Student: The target is a bacterial DUF86 domain-containing protein, with this sequence: MKPRDLASLVDIIEAARLARSFLAGIAKNNFDSNLMVQSAVIRQIEVMGEATKRLSEEFRNDHPHVPWRKIAGMRDILIHAYDHVDPDEVWNVVTGAMPGLLEQLELLLKSQRLDG

The starting binder is a nanobody, numbered sequentially along its chain rather than by an antibody scheme: QLQLVESGGGLVQAGGSLRLSCTASGSTDAMGWFRQGPGKEREFVAVIRDFSGIIYYVDSVKGRFTISRDNAKNTLYLQMNSLKSEDTAVYYCAASEYIFSRTYDYWGKGTRVTVSS

Tutor: All the structures and binding outcomes here are computed predictions, not measurements.

Student: Is there any predicted binding benefit from F51I/F100T?

Tutor: None. The pair is a large predicted liability, so the starting design remains the current lead. In that design, binder F51 rests against target K70, M74 and V93. Binder F100 sits among target I45, M74, I77, E89, V90 and V93, and forms a backbone-to-backbone hydrogen bond with D86. The variant cannot be placed reliably. Removing both rings probably leaves this mostly hydrophobic surface poorly covered, though neither replacement can be blamed alone.

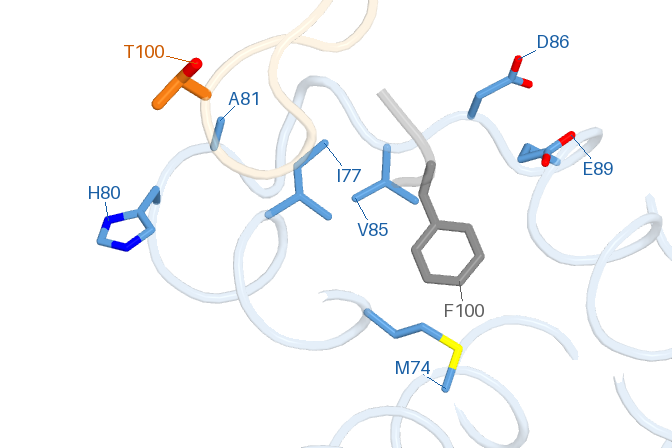
F100T laid onto the starting pose, with the old side chain gray, the new one orange, and target residues including M74, I77 and D86 blue. In every panel, a dashed line is a polar contact in that particular model; the text counts only contacts that most of the models share.

Student: In the computational model, does I54S/Y98L tighten or loosen the complex?

Tutor: It tightens the modelled complex, and this variant becomes the current lead. Binder I54 leans on target N92, whereas serine hydrogen-bonds to it, a plausible match for a polar amide. Binder Y98 touches target D76 and I77, while leucine keeps only the hydrophobic I77. Elsewhere, binder F100 gains target L78, and binder F51 loses target K70. The two replacements' contributions cannot be separated.

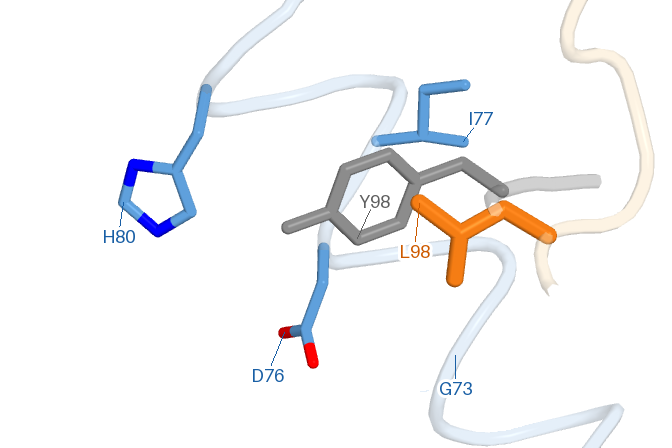
Y98L beside target G73, D76, I77 and H80.

Student: Could you tell me how predicted binding shifts, if at all, with L98I?

Tutor: It doesn't shift appreciably, and the current lead keeps L98. Both isomers lie against target I77, suggesting that either hydrophobic shape serves. Binder S54 gains a hydrogen bond to target E89, and binder D29 is no longer close to that like charge, without evident benefit.

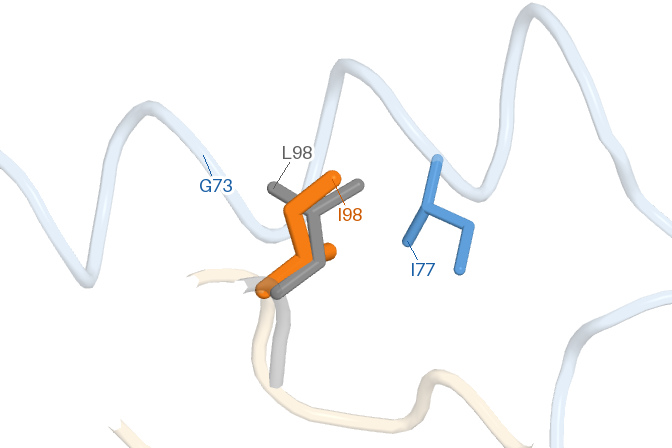
L98I beside target G73 and I77.

Student: Is predicted binding worse or better with D29S?

Tutor: Worse, so D29 stays. This binder aspartate lies near the negative charge of target E89, and a neutral serine might seem a relief. Yet the variant has no dependable docked position. The current lead's contacts don't explain the loss.

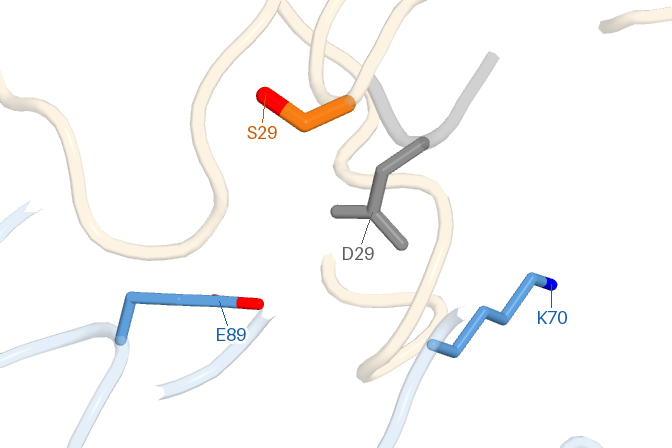
D29S with target K70 and E89.

Student: Does L98N bring any binding benefit in the model?

Tutor: None. It's a predicted liability, and we keep leucine. Asparagine still touches target I77, and binder D29 even gains a salt bridge to target K70. Since leucine and isoleucine perform alike here, the likely problem is setting a polar amide against a hydrocarbon side chain.

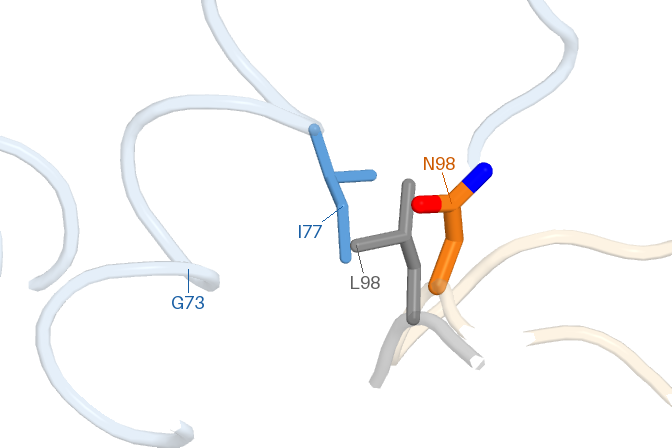
L98N beside target G73 and I77.

Student: Does R102Y tighten or loosen the modelled complex?

Tutor: It loosens it greatly in the prediction, so R102 stays. The binder's arginine lies along target H84 and D86, hydrogen-bonds to the backbone of D83, and pairs its own backbone with that of H84. With tyrosine, no convincing arrangement emerges. A flexible, positive side chain probably suits this acidic stretch better than a rigid, neutral ring.

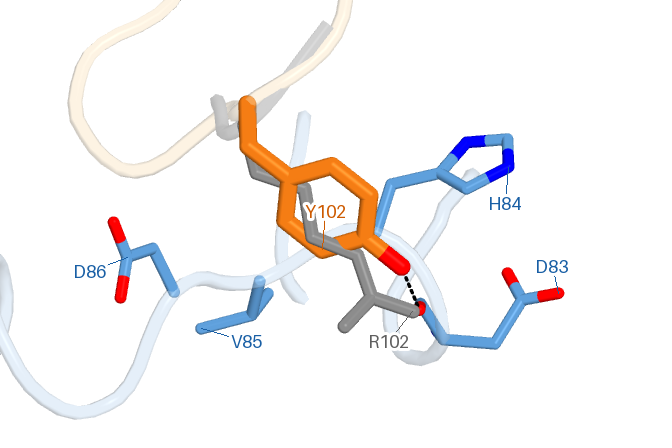
R102Y with target D83, H84, V85 and D86.

Student: How does computed binding shift, if at all, with T103S?

Tutor: It stays about level, and the current lead retains T103. Serine touches target H84 just as threonine does, while binder F51 regains target K70. Threonine's extra methyl group appears to matter little.

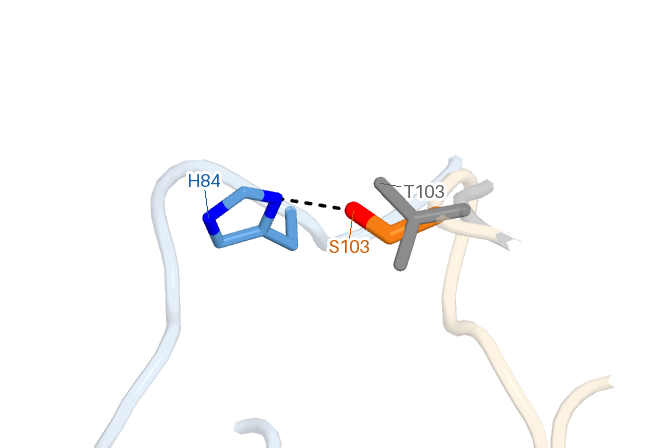
T103S next to target H84.

Student: Is binding expected to be worse or better with R49I?

Tutor: Far worse in the prediction, so we keep R49. The binder's arginine both presses against target E89 and forms a salt bridge with it. The isoleucine variant finds no reliable placement. A short, branched hydrocarbon is presumably a poor partner for that carboxylate.

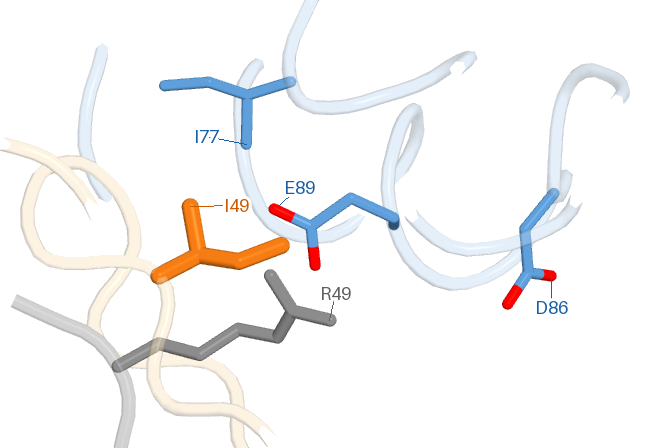
R49I with target I77, D86 and E89.

Student: Any predicted binding benefit from Y56F?

Tutor: No benefit, no harm, and Y56 stays. Removing the binder's hydroxyl eliminates a hydrogen bond to target N92, and phenylalanine makes no lasting contact of its own. Binder F51 again picks up target K70. That hydrogen bond seems dispensable.

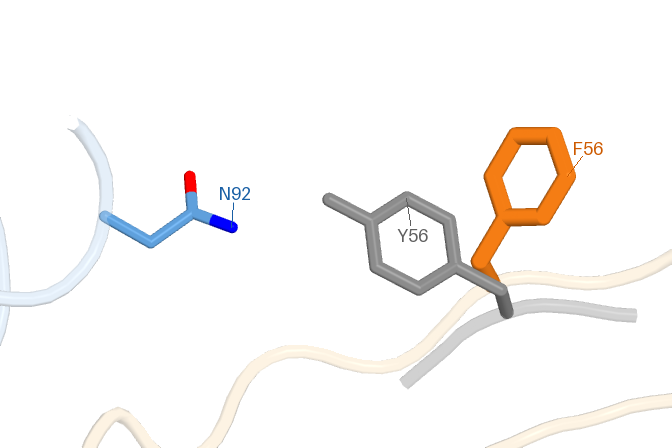
Y56F near target N92.

Student: In the model, does R49K/R102S tighten or loosen the complex?

Tutor: It loosens the modelled complex greatly, and neither replacement is kept. The binder's arginines engage target E89 and the stretch from D83 to D86, while the variant's placement is uncertain. Lysine keeps the charge with less reach, and serine gives up both charge and length. This round cannot show whether lysine alone would be tolerated.

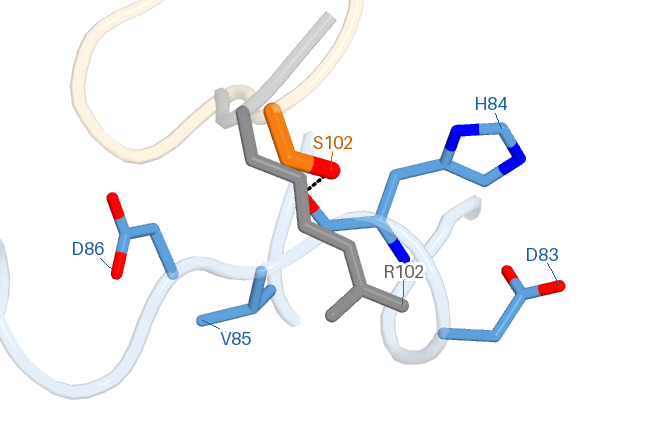
R102S with target D83, H84, V85 and D86.

Student: Can you tell me how predicted binding shifts, if at all, with T28S/R49Y?

Tutor: It shifts sharply downward, leaving the current lead in place. Binder T28 only grazes target K70, whereas binder R49 has its salt bridge to target E89. The variant gives no trustworthy structure to inspect. R49Y is the likelier cause, but this pair doesn't isolate it.

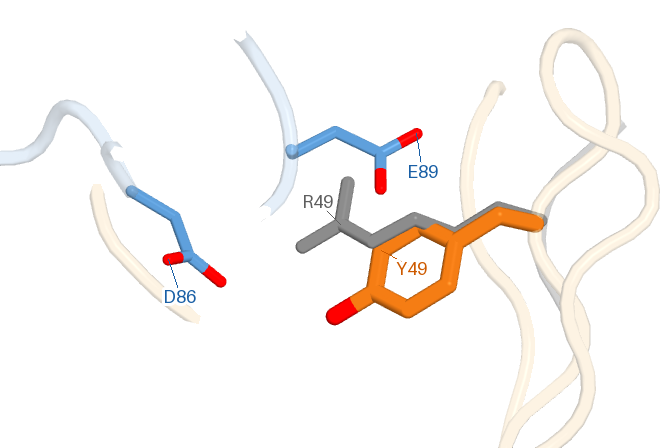
R49Y laid onto the earlier design's pose, with target D86 and E89.

Student: Is modelled binding worse or better with F100L?

Tutor: Better, and F100L joins the current lead. Leucine no longer reaches target I45, but retains M74, I77, L78, E89, V90 and V93, along with the backbone bond to D86. Binder S54 also gains a hydrogen bond to target E89 and closer packing against N92. Perhaps a smaller side chain that is still hydrophobic lets the neighbouring loops settle more comfortably.

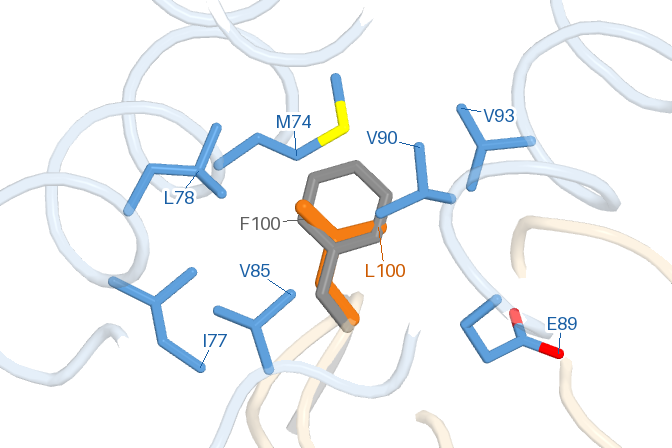
F100L among target M74, I77, L78, V90 and V93.

Student: Is any binding benefit predicted from R49Y alone?

Tutor: None. It's a large predicted liability, so R49 stays. Tyrosine still touches target E89 but cannot form the salt bridge. Binder S52 and S54 also lose their packing against target V93 and N92 respectively, although binder D29 gains a salt bridge to target K70. The bulky ring may both match the acidic site poorly and disturb its neighbours.

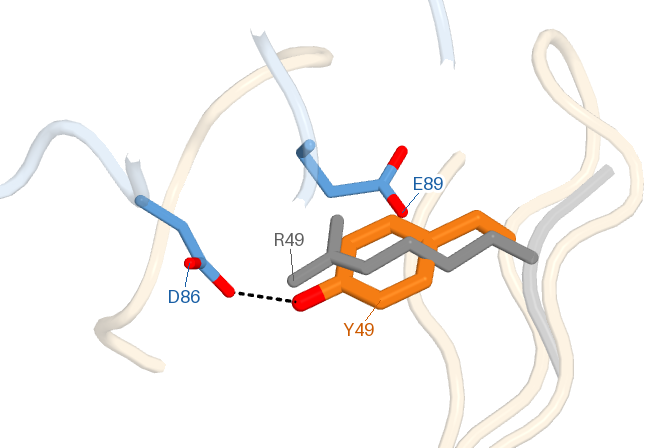
R49Y beside target D86 and E89.

Student: Does R49Y/F51L tighten or loosen the computed complex?

Tutor: It loosens it greatly, and the current lead stands. There, binder R49 pairs with target E89, and binder F51 covers target M74, V93 and A97. The variant cannot be docked with confidence. Because R49Y is already so costly alone, we learn little about leucine at 51.

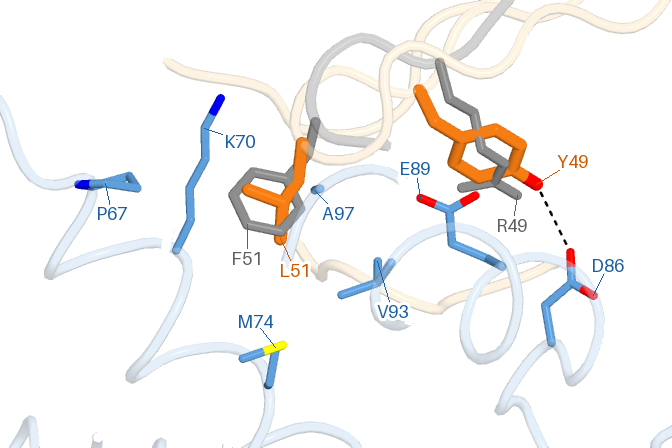
R49Y/F51L with target residues including M74, D86, E89, V93 and A97.

Student: How does predicted binding shift, if at all, with R49H?

Tutor: It doesn't shift noticeably, and we keep R49. Histidine stays against target E89 without a salt bridge, so losing that bridge cannot by itself explain the isoleucine and tyrosine results. Histidine's compact, polar ring may suit the acidic surroundings in a way that a hydrocarbon or a larger ring doesn't.

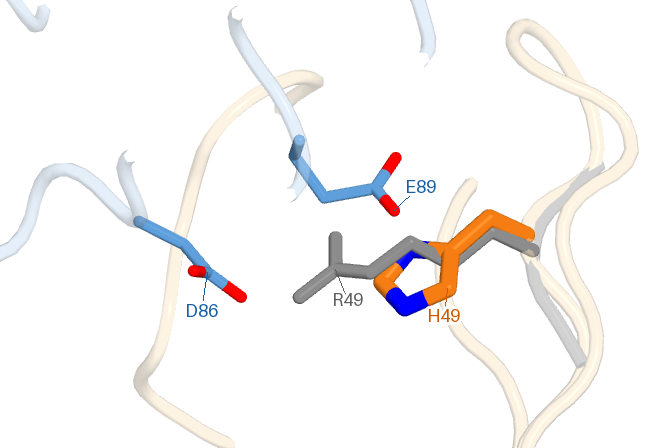
R49H beside target D86 and E89.

Student: Is computed binding worse or better with R102L?

Tutor: Worse, so R102 remains. Leucine preserves the backbone bond to target H84 and lies against H84, V85 and D86, but loses the hydrogen bond that arginine now makes to the backbone of V85. Binder D29 gains a salt bridge to target K70, without making up the difference. As with tyrosine, arginine's charge and hydrogen bonding are probably missed.

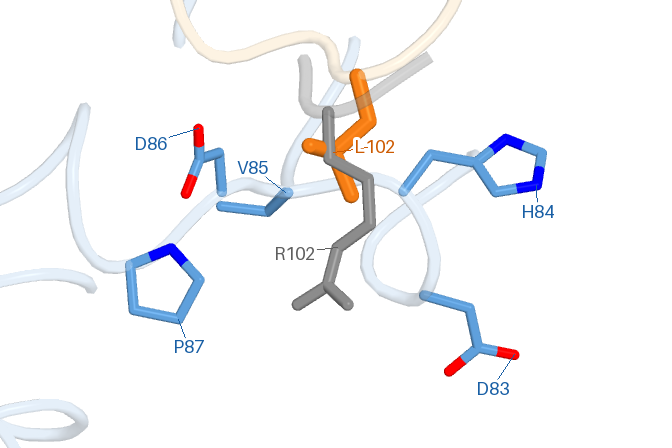
R102L with target D83, H84, V85, D86 and P87.

Student: Any binding benefit from I99P in the model?

Tutor: Yes, a large predicted benefit, and this variant becomes the current lead. Proline touches target K70 and M74, just as isoleucine does. The gains lie elsewhere: binder D29 forms a salt bridge with target K70, binder R49 adds one with target D86, and binder F51 reaches target I71. Proline restricts the backbone, so it may hold the loop in a shape that seats the wider interface better.

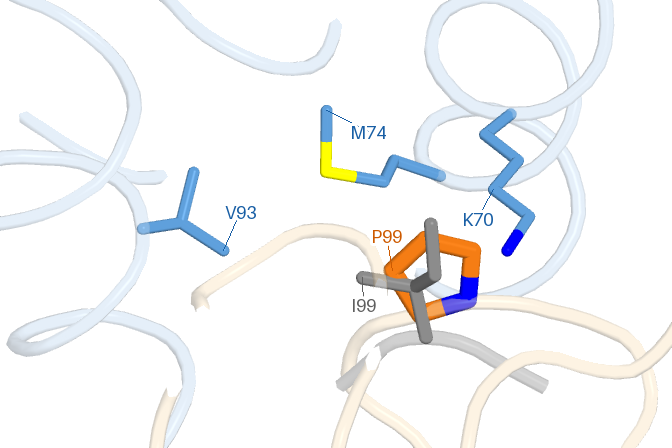
I99P with target K70, M74 and V93.

Student: Which design comes out best overall?

Tutor: The one carrying I54S/Y98L/I99P/F100L. Its predicted binding is far better than the starting design's, and its interface is modelled with confidence. Its sequence is: QLQLVESGGGLVQAGGSLRLSCTASGSTDAMGWFRQGPGKEREFVAVIRDFSGSIYYVDSVKGRFTISRDNAKNTLYLQMNSLKSEDTAVYYCAASELPLSRTYDYWGKGTRVTVSS

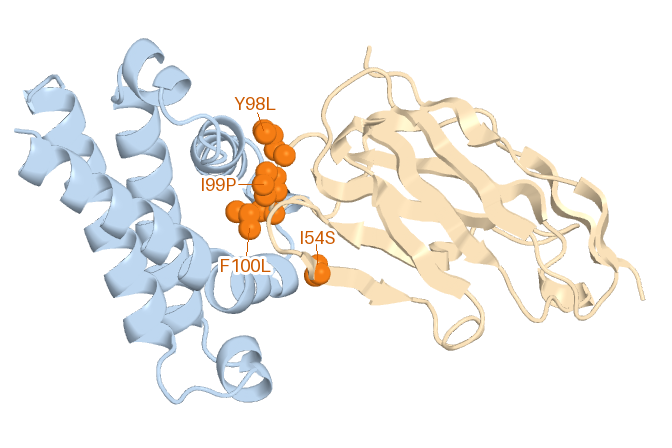
The whole final complex, with the target pale blue, the binder pale orange, and the side chains of I54S/Y98L/I99P/F100L as orange spheres.

Student: What does this target want from a binder?

Tutor: The predictions favor a hydrophobic centre with polar and charged edges. In the centre, binder F51, P99 and L100 cover the surface around target M74 and V93. Proline does much better than isoleucine at 99, and leucine does better than phenylalanine at 100. Binder position 98 suits leucine or isoleucine against target I77.

At the edges, they favor arginine or histidine at binder position 49, facing target E89, and arginine at 102, along target H84 to D86. Binder D29 and D50 pair with target K70, though D50 is untested. Serine at binder position 54 offers hydrogen bonding near target E89 and N92, but its benefit appears only together with Y98L. The binder's Y56 hydroxyl and T103 methyl seem optional.

The predictions argue against isoleucine or tyrosine at binder position 49, tyrosine or leucine at 102, asparagine at 98, serine at 29, and the combinations F51I/F100T and R49K/R102S.